User: The target is a flavodoxin-like domain-containing protein from Atribacterota.

Target sequence: MRVAFVYLGKDKALQQSTRYMINAFEKSGHTVKAIEIEDVSSPINLRPYDVIFIGASVVSAFGGKISPEVVNFLKGVAGMEGKKTVAYVRPSLFGTDKALRRLMANMESSGAFVTDFQAIKSDRDAQLLLERQLKKG

Starting minibinder sequence: MDEKIKEAIEEAAKEKGVENYTISANDINLEGRWGEYTLTTEDGTPYSALVLKNEDGDEYYVSVSLE

Computed backbone of the complex, before any changes:
Amino acid sequence: MRVAFVYLGKDKALQQSTRYMINAFEKSGHTVKAIEIEDVSSPINLRPYDVIFIGASVVSAFGGKISPEVVNFLKGVAGMEGKKTVAYVRPSLFGTDKALRRLMANMESSGAFVTDFQAIKSDRDAQLLLERQLKKG
Amino acid sequence: MDEKIKEAIEEAAKEKGVENYTISANDINLEGRWGEYTLTTEDGTPYSALVLKNEDGDEYYVSVSLE
Repeated sequence: MRVAFVYLGKDKALQQSTRYMINAFEKSGHTVKAIEIEDVSSPINLRPYDVIFIGASVVSAFGGKISPEVVNFLKGVAGMEGKKTVAYVRPSLFGTDKALRRLMANMESSGAFVTDFQAIKSDRDAQLLLERQLKKG
Repeated sequence: MDEKIKEAIEEAAKEKGVENYTISANDINLEGRWGEYTLTTEDGTPYSALVLKNEDGDEYYVSVSLE
């Protein structure tokens, strides 16, 4: 498969979890593109990818607010209609699942078909998501 | 509430060590495949449960965390 990971590069824990999953997909024979949102200067089209992982961070102490850069990216991105997507977040003490819900809602507003989600604080959490995503293939 | 959803929430809560709670629905996407619930423990501590129906429609993925 052609897989894209779109995530916030300035969140180092999120970046580490993303790199862990990218390595697993590459070792399984997939082509992977890493897209750090901070590097996106113009609208991009994600149509060429078979599955797109979207990673965000919880940025509030309560209420599950997510990184506004991710929200803005999803408002401007092309090629998302009917696209198979997976949501993941770097969790916080409070509001992690509210943040996941908010991320998924933004992805659905872009036209995406959200197929899975995961809060990822460790490699173990990433492995749980990978087991679902790689074993289905 | 669908019994399969309730069972999936209870399984995820057990894996997180969350016990002895009541379940209330916060937001259900009737046209989508996901829902948000609150698990209120006996001491009043609220947990969120987020539920997503898988692609094949035969399982539910559930995340449980402090609200």

Model: All structures and binding effects discussed here are computed predictions, not experimental findings.

User: Give me a call on Leu50→Ile in the binder: keep, cut, or indifferent?

Model: Cut; predicted binding worsens. Leu50, on the binder's third strand, rests against target Asp97, Leu100, Arg101 and Phe117. Isoleucine keeps only Asp97 and Phe117, perhaps because branching nearer the backbone changes its reach toward the target helix. The starting design remains the template, the best design so far and the one each new mutant is made from.

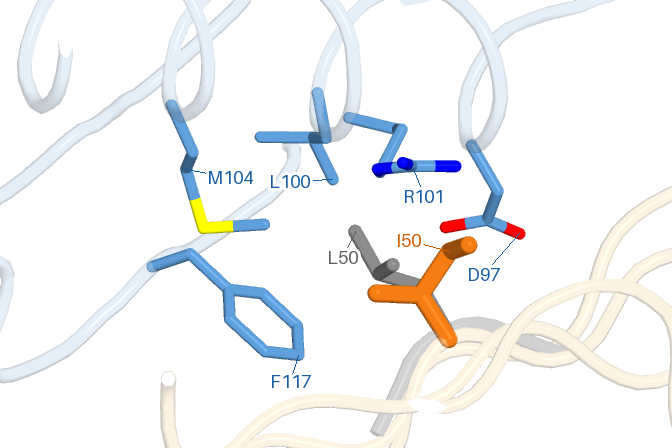
Leu50→Ile, with the old side chain gray, the new one orange, and target residues including Leu100 and Phe117 blue. Each close-up shows one of several predicted models, with close polar atoms joined by dashes; a bond that most other predictions lack is treated as absent in the text.

User: Would Ser48→Lys hurt the binder's grip?

Model: Yes, it is predicted to weaken binding. Ser48, on the third strand, only grazes target Asp97 and Lys98. Lysine settles against Asp97, but binder Leu50 loses that residue and binder Leu52 loses target Met104 and Thr115. The longer side chain may disturb the packing along its strand.

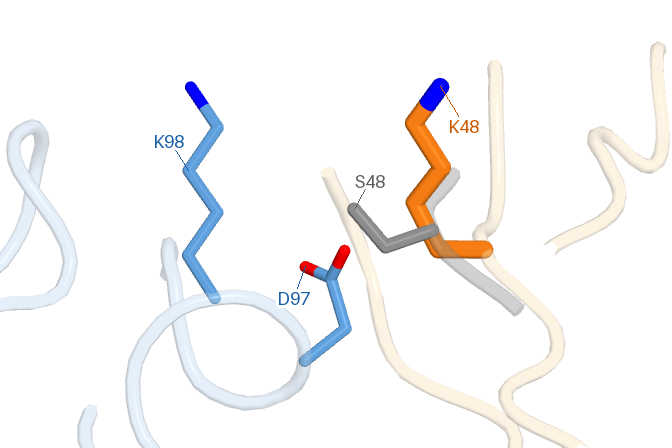
Ser48→Lys beside target Asp97 and Lys98.

User: If the binder carried Leu52→Phe and Glu67→Tyr, would binding get stronger?

Model: No, it is expected to weaken greatly instead. Third-strand Leu52 lies against target Met104, Thr115, Asp116 and Phe117, while terminal Glu67 forms a salt bridge with target Lys98. The mutant has no reliable bound structure, so crowding and lost charge are only possible explanations.

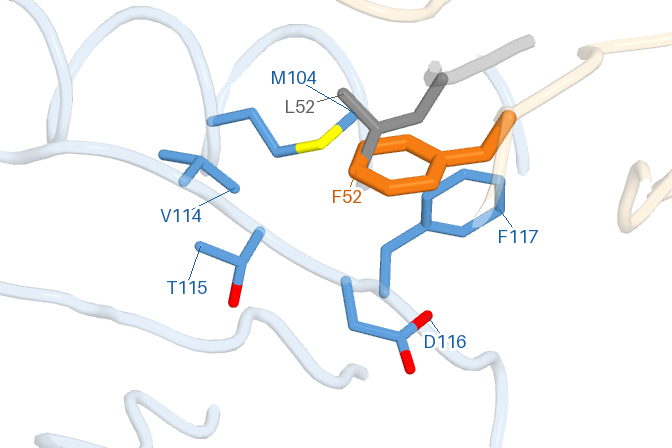
Leu52→Phe with target Met104, Asp116 and Phe117.

User: Indicate whether Asp27→Glu raises, lowers, or preserves binding.

Model: It raises predicted binding, and this mutant becomes the template. Asp27, on the first strand, forms a salt bridge with target Arg101. Glutamate carries the same charge on a longer chain, yet makes no lasting target contact, and binder Leu52 loses target Thr115. The contacts do not explain the gain.

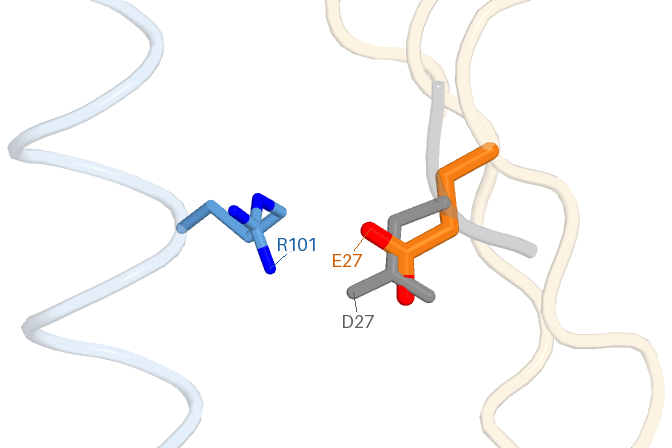
Asp27→Glu with target Arg101.

User: On this template, does the Leu50→Ile mutant bind more tightly?

Model: No, far less tightly in the prediction. Isoleucine retains target Asp97, Arg101 and Phe117 but again misses Leu100, suggesting that this hydrophobic contact matters. A hydrogen bond gained between binder Trp34 and target Glu108 does not rescue it.

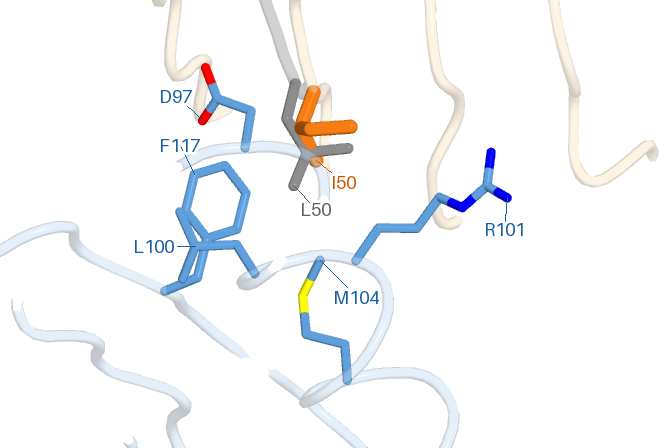
Leu50→Ile among target Asp97, Leu100, Arg101 and Phe117.

User: If we swap in Glu31→Ser, does the binder hold on any differently?

Model: Yes, its modelled hold loosens. Glu31 sits in a loop without a stable target partner, and serine merely brushes target Glu108. Elsewhere, binder Trp34 and Leu52 gain packing, while binder Ser65 loses a hydrogen bond to the backbone of target Asp97. That loss may contribute, though the link is indirect.

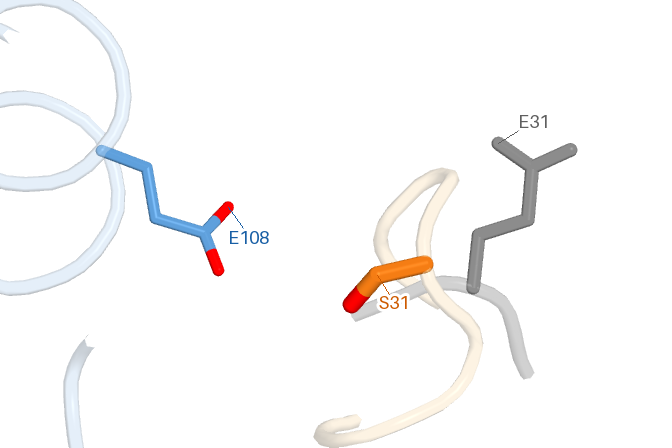
Glu31→Ser near target Glu108.

User: What is your call on Leu50→Ile with Glu67→Gln: keep, cut, or indifferent?

Model: Cut; computed binding worsens sharply. Glutamine preserves the backbone hydrogen bond that Glu67 makes to target Gly95 in this template, and adds contact with target Lys98. Isoleucine loses target Leu100 and Arg101. Since Leu50→Ile alone also causes a large drop, it could account for this one.

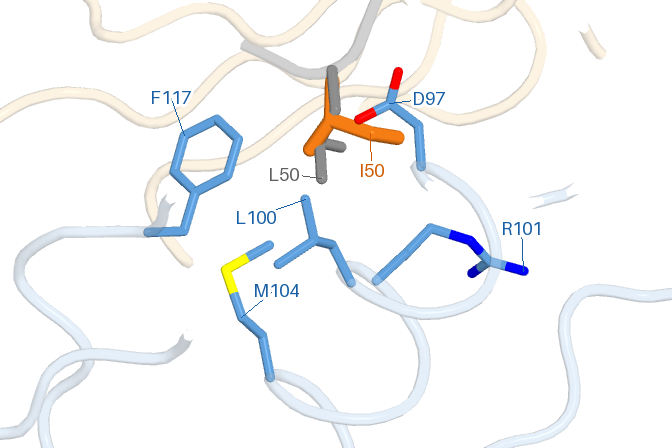
Leu50→Ile with target Leu100, Arg101 and Phe117.

User: Would Glu31→Ser together with Leu50→Ile hurt the grip?

Model: Yes, the pair is predicted to weaken it. Binder Ser31, Asn29 and Trp34 gain hydrogen bonds to target Glu108, while Ile50 trades target Leu100 for Met104. The setback is smaller than with Leu50→Ile alone on this template, so the polar contacts may partly compensate.

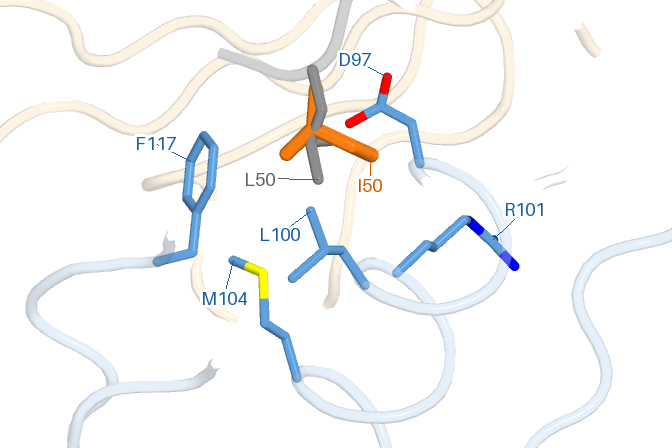
Leu50→Ile with target Leu100, Met104 and Phe117.

User: If the binder carried Ser63→Thr, would binding strengthen?

Model: No, it is expected to become much weaker. Ser63, on the fourth strand, hydrogen-bonds to target Asp97 and touches Phe117. Threonine keeps the Phe117 contact but loses the bond. It still has a hydroxyl, so its added methyl may favor an orientation that cannot serve Asp97.

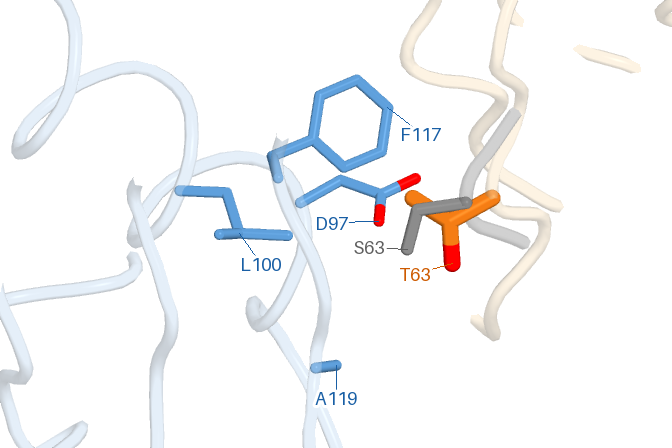
Ser63→Thr beside target Asp97 and Phe117.

User: Does Ser63→Asn with Glu67→Gln raise, lower, or preserve binding?

Model: It raises predicted binding, and both mutations join Asp27→Glu in the template. Asn63 keeps the hydrogen bond to target Asp97 and the contact with Phe117, and adds packing against Asp97 and Leu100. Gln67 only skims target Phe94 and Gly95, giving up its backbone bond, and binder Ser65 loses its backbone-mediated bonds with Asp97. Asparagine's longer polar side chain plausibly fills the site better, but neither mutation is tested alone, so the credit belongs to the pair.

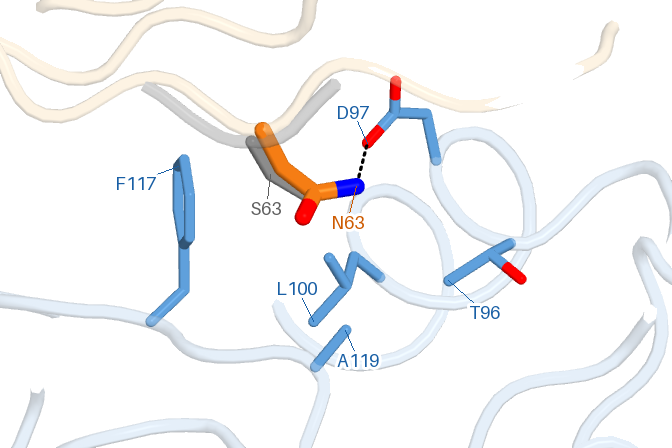
Ser63→Asn among target Asp97, Leu100 and Phe117.

User: Does adding Glu31→Ser and Leu50→Ile now give tighter binding than the template?

Model: No, the modelled binding is far looser. Ser31 finds no lasting partner here, and Ile50 loses target Leu100 and the backbone hydrogen bond to Asp97. Binder Asn63 also lets go of Asp97, suggesting that the disturbance spreads to the neighboring strand.

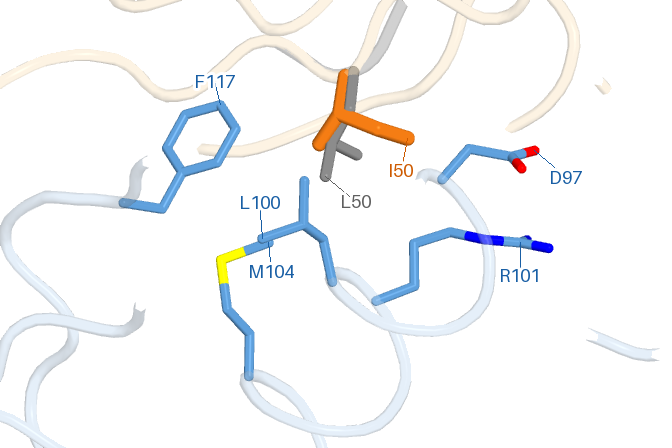
Leu50→Ile with target Asp97, Leu100 and Arg101.

User: If we swap in Leu50→Met and Leu52→Lys, does the hold change?

Model: Yes, the predicted hold is far weaker, with no dependable placement on the target. The template's leucines cover target Leu100, Met104 and Phe117. A charged lysine probably suits that greasy patch poorly, though its effect cannot be separated from methionine's.

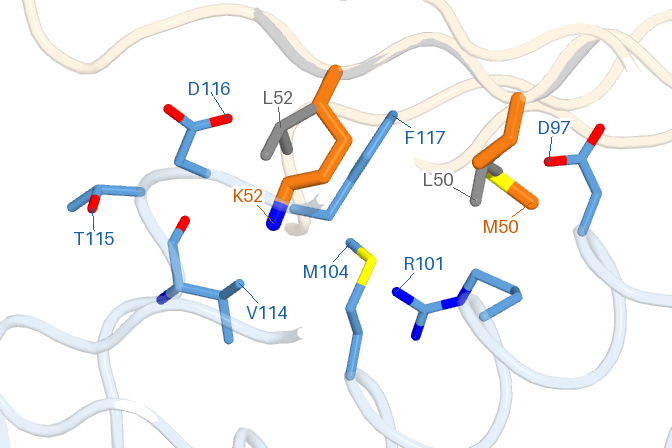
Leu50→Met and Leu52→Lys, laid onto the template's pose, with target Asp97, Met104 and Phe117.

User: Keep, cut, or indifferent for Gly35→Ala with Leu50→Ile?

Model: Cut; predicted binding falls steeply. Neither glycine nor alanine at this second-strand position steadily touches the target. Ile50 again loses target Leu100, and both it and binder Asn63 lose their hydrogen bonds to target Asp97. These losses also appear without alanine, whose own effect is unclear.

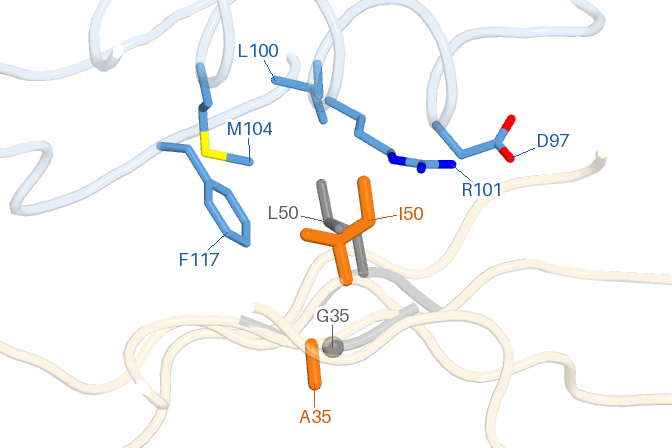
Gly35→Ala and Leu50→Ile with target Asp97, Leu100 and Phe117.

User: Would Arg33→Tyr with Leu52→Arg hurt the grip?

Model: Yes, severely, according to the prediction, and the binder shifts position. Second-strand Arg33 lies against target Phe113 and hydrogen-bonds to the Val114 backbone; tyrosine meets target Leu128 instead. Arg52 forms a salt bridge with target Asp116, but leaves Met104 and approaches the likewise positive Arg132. Either mutation could drive the shift.

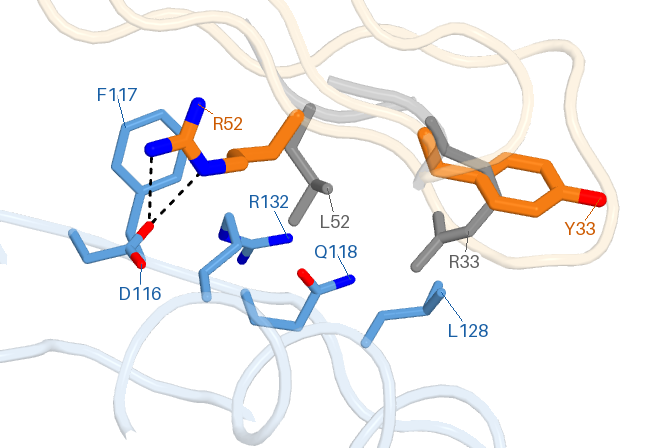
Arg33→Tyr and Leu52→Arg, with the old binder laid onto the new pose, near target Asp116, Leu128 and Arg132.

User: With Leu52→Ser and Glu55→Thr, would binding get stronger?

Model: No, it is expected to weaken greatly, and the bound arrangement becomes uncertain. Serine lacks the bulk that Leu52 sets against target Met104 and Phe117. Threonine lacks the charge that loop residue Glu55 pairs with target Lys84. Either loss could matter.

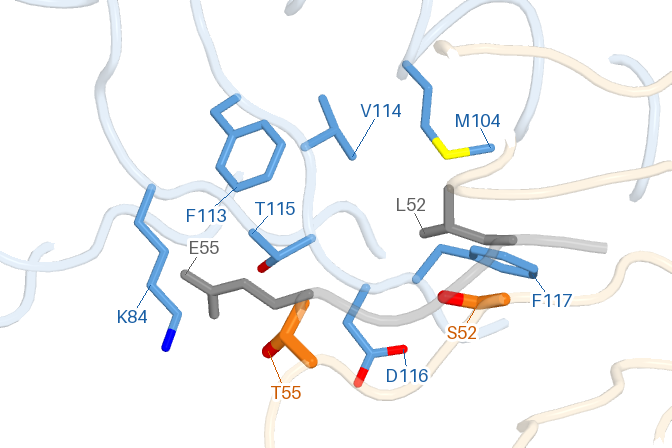
Leu52→Ser and Glu55→Thr with target Lys84, Met104 and Phe117.

User: Indicate whether Trp34→Ser raises, lowers, or preserves binding.

Model: It lowers computed binding by a wide margin. Trp34, on the second strand, leans on target Arg101, whereas serine makes no stable contact. Binder Leu50 also loses packing on target Asp97, binder Asn63 its bond to that residue, and binder Leu52 its contact with target Met104. The large ring appears to support the surrounding interface.

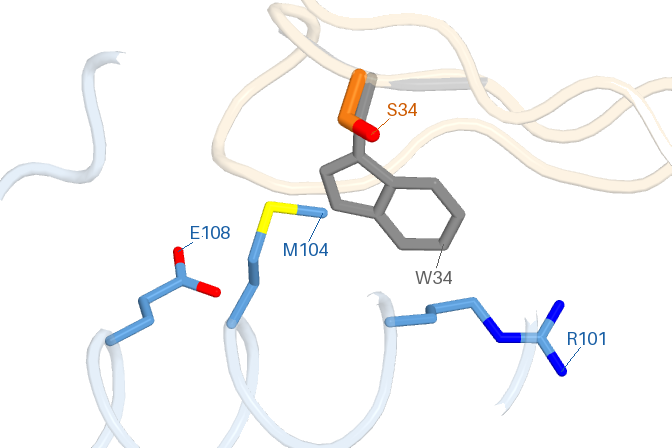
Trp34→Ser with target Arg101, Met104 and Glu108.

User: Does the mutant with Leu52→Ile and Tyr61→Phe bind more tightly than the template?

Model: No, it is predicted to bind far less tightly. Ile52 exchanges target Met104 for Val114 and Thr115. Fourth-strand Phe61 keeps tyrosine's contacts with target Asp116 and Arg132, while binder Asn63 and Ser65 lose their hydrogen bonds to target Asp97. Altered branching or the missing hydroxyl could be responsible.

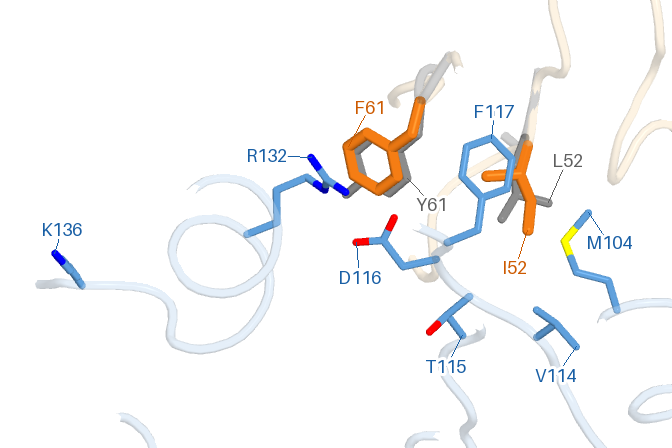
Leu52→Ile and Tyr61→Phe with target Met104, Asp116 and Arg132.

User: If we swap in Asn54→Glu, does the binder hold on any differently?

Model: Yes, its modelled hold is much poorer, and no trustworthy pose emerges. Loop residue Asn54 has no persistent target contact, so the contacts offer no explanation. Extra negative charge might unsettle an already acidic loop, but that is a guess.

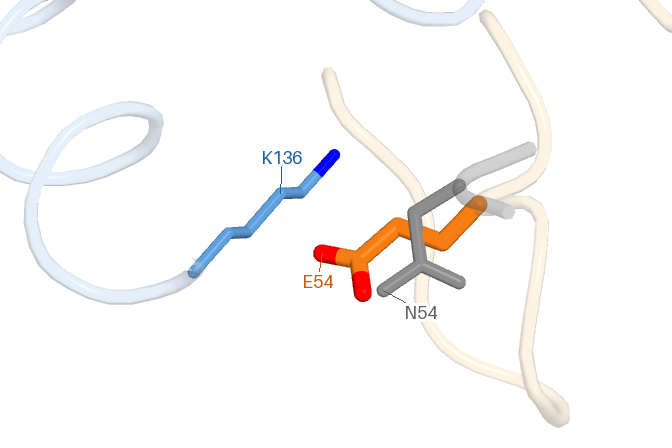
Asn54→Glu with target Lys136.

User: Which design comes out best overall?

Model: The template carrying Asp27→Glu, Ser63→Asn and Glu67→Gln. It is predicted to bind far better than the starting design, with a confidently modelled interface.

Final sequence: MDEKIKEAIEEAAKEKGVENYTISANEINLEGRWGEYTLTTEDGTPYSALVLKNEDGDEYYVNVSLQ

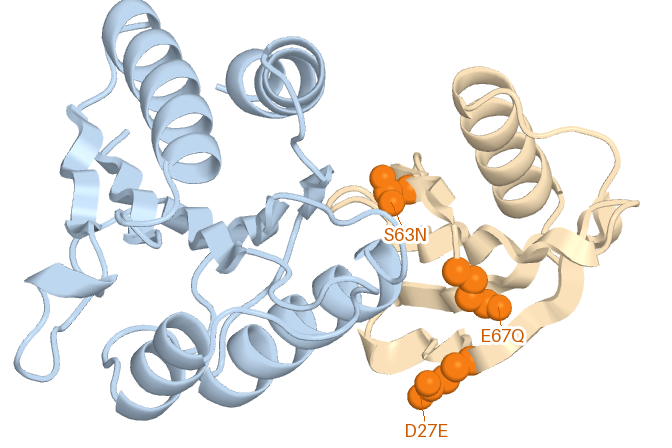
The final complex, with the target pale blue, the binder pale orange, and side chains that differ from the start as orange spheres.

User: What does this target want from a binder?

Model: The predictions favor closely fitted hydrophobic side chains around target Leu100, Arg101, Met104 and Phe117: leucine at binder positions 50 and 52, and tryptophan at 34. They also favor small polar partners for target Asp97, supplied by binder Ser48, Asn63 and Ser65. Asn63 is supported only in combination with Gln67, and the benefit of binder Glu27 remains unexplained.

Around the rim, the best design sets binder Arg33 against target Phe113 and Val114, binder Glu55 against target Lys84, binder Tyr61 against target Asp116 and Arg132, and binder Leu66 against target Phe94 and Gly95. No mutant isolates their contributions.

The predictions argue against beta-branching at binder positions 50 and 63, lysine at 48, serine at 31 or 34, and glutamate at 54. Every pair that replaces Leu52 also fares much worse. Above all, they favor keeping the leucine packing and the side-chain hydrogen bonds to target Asp97 intact over adding contacts at the edge.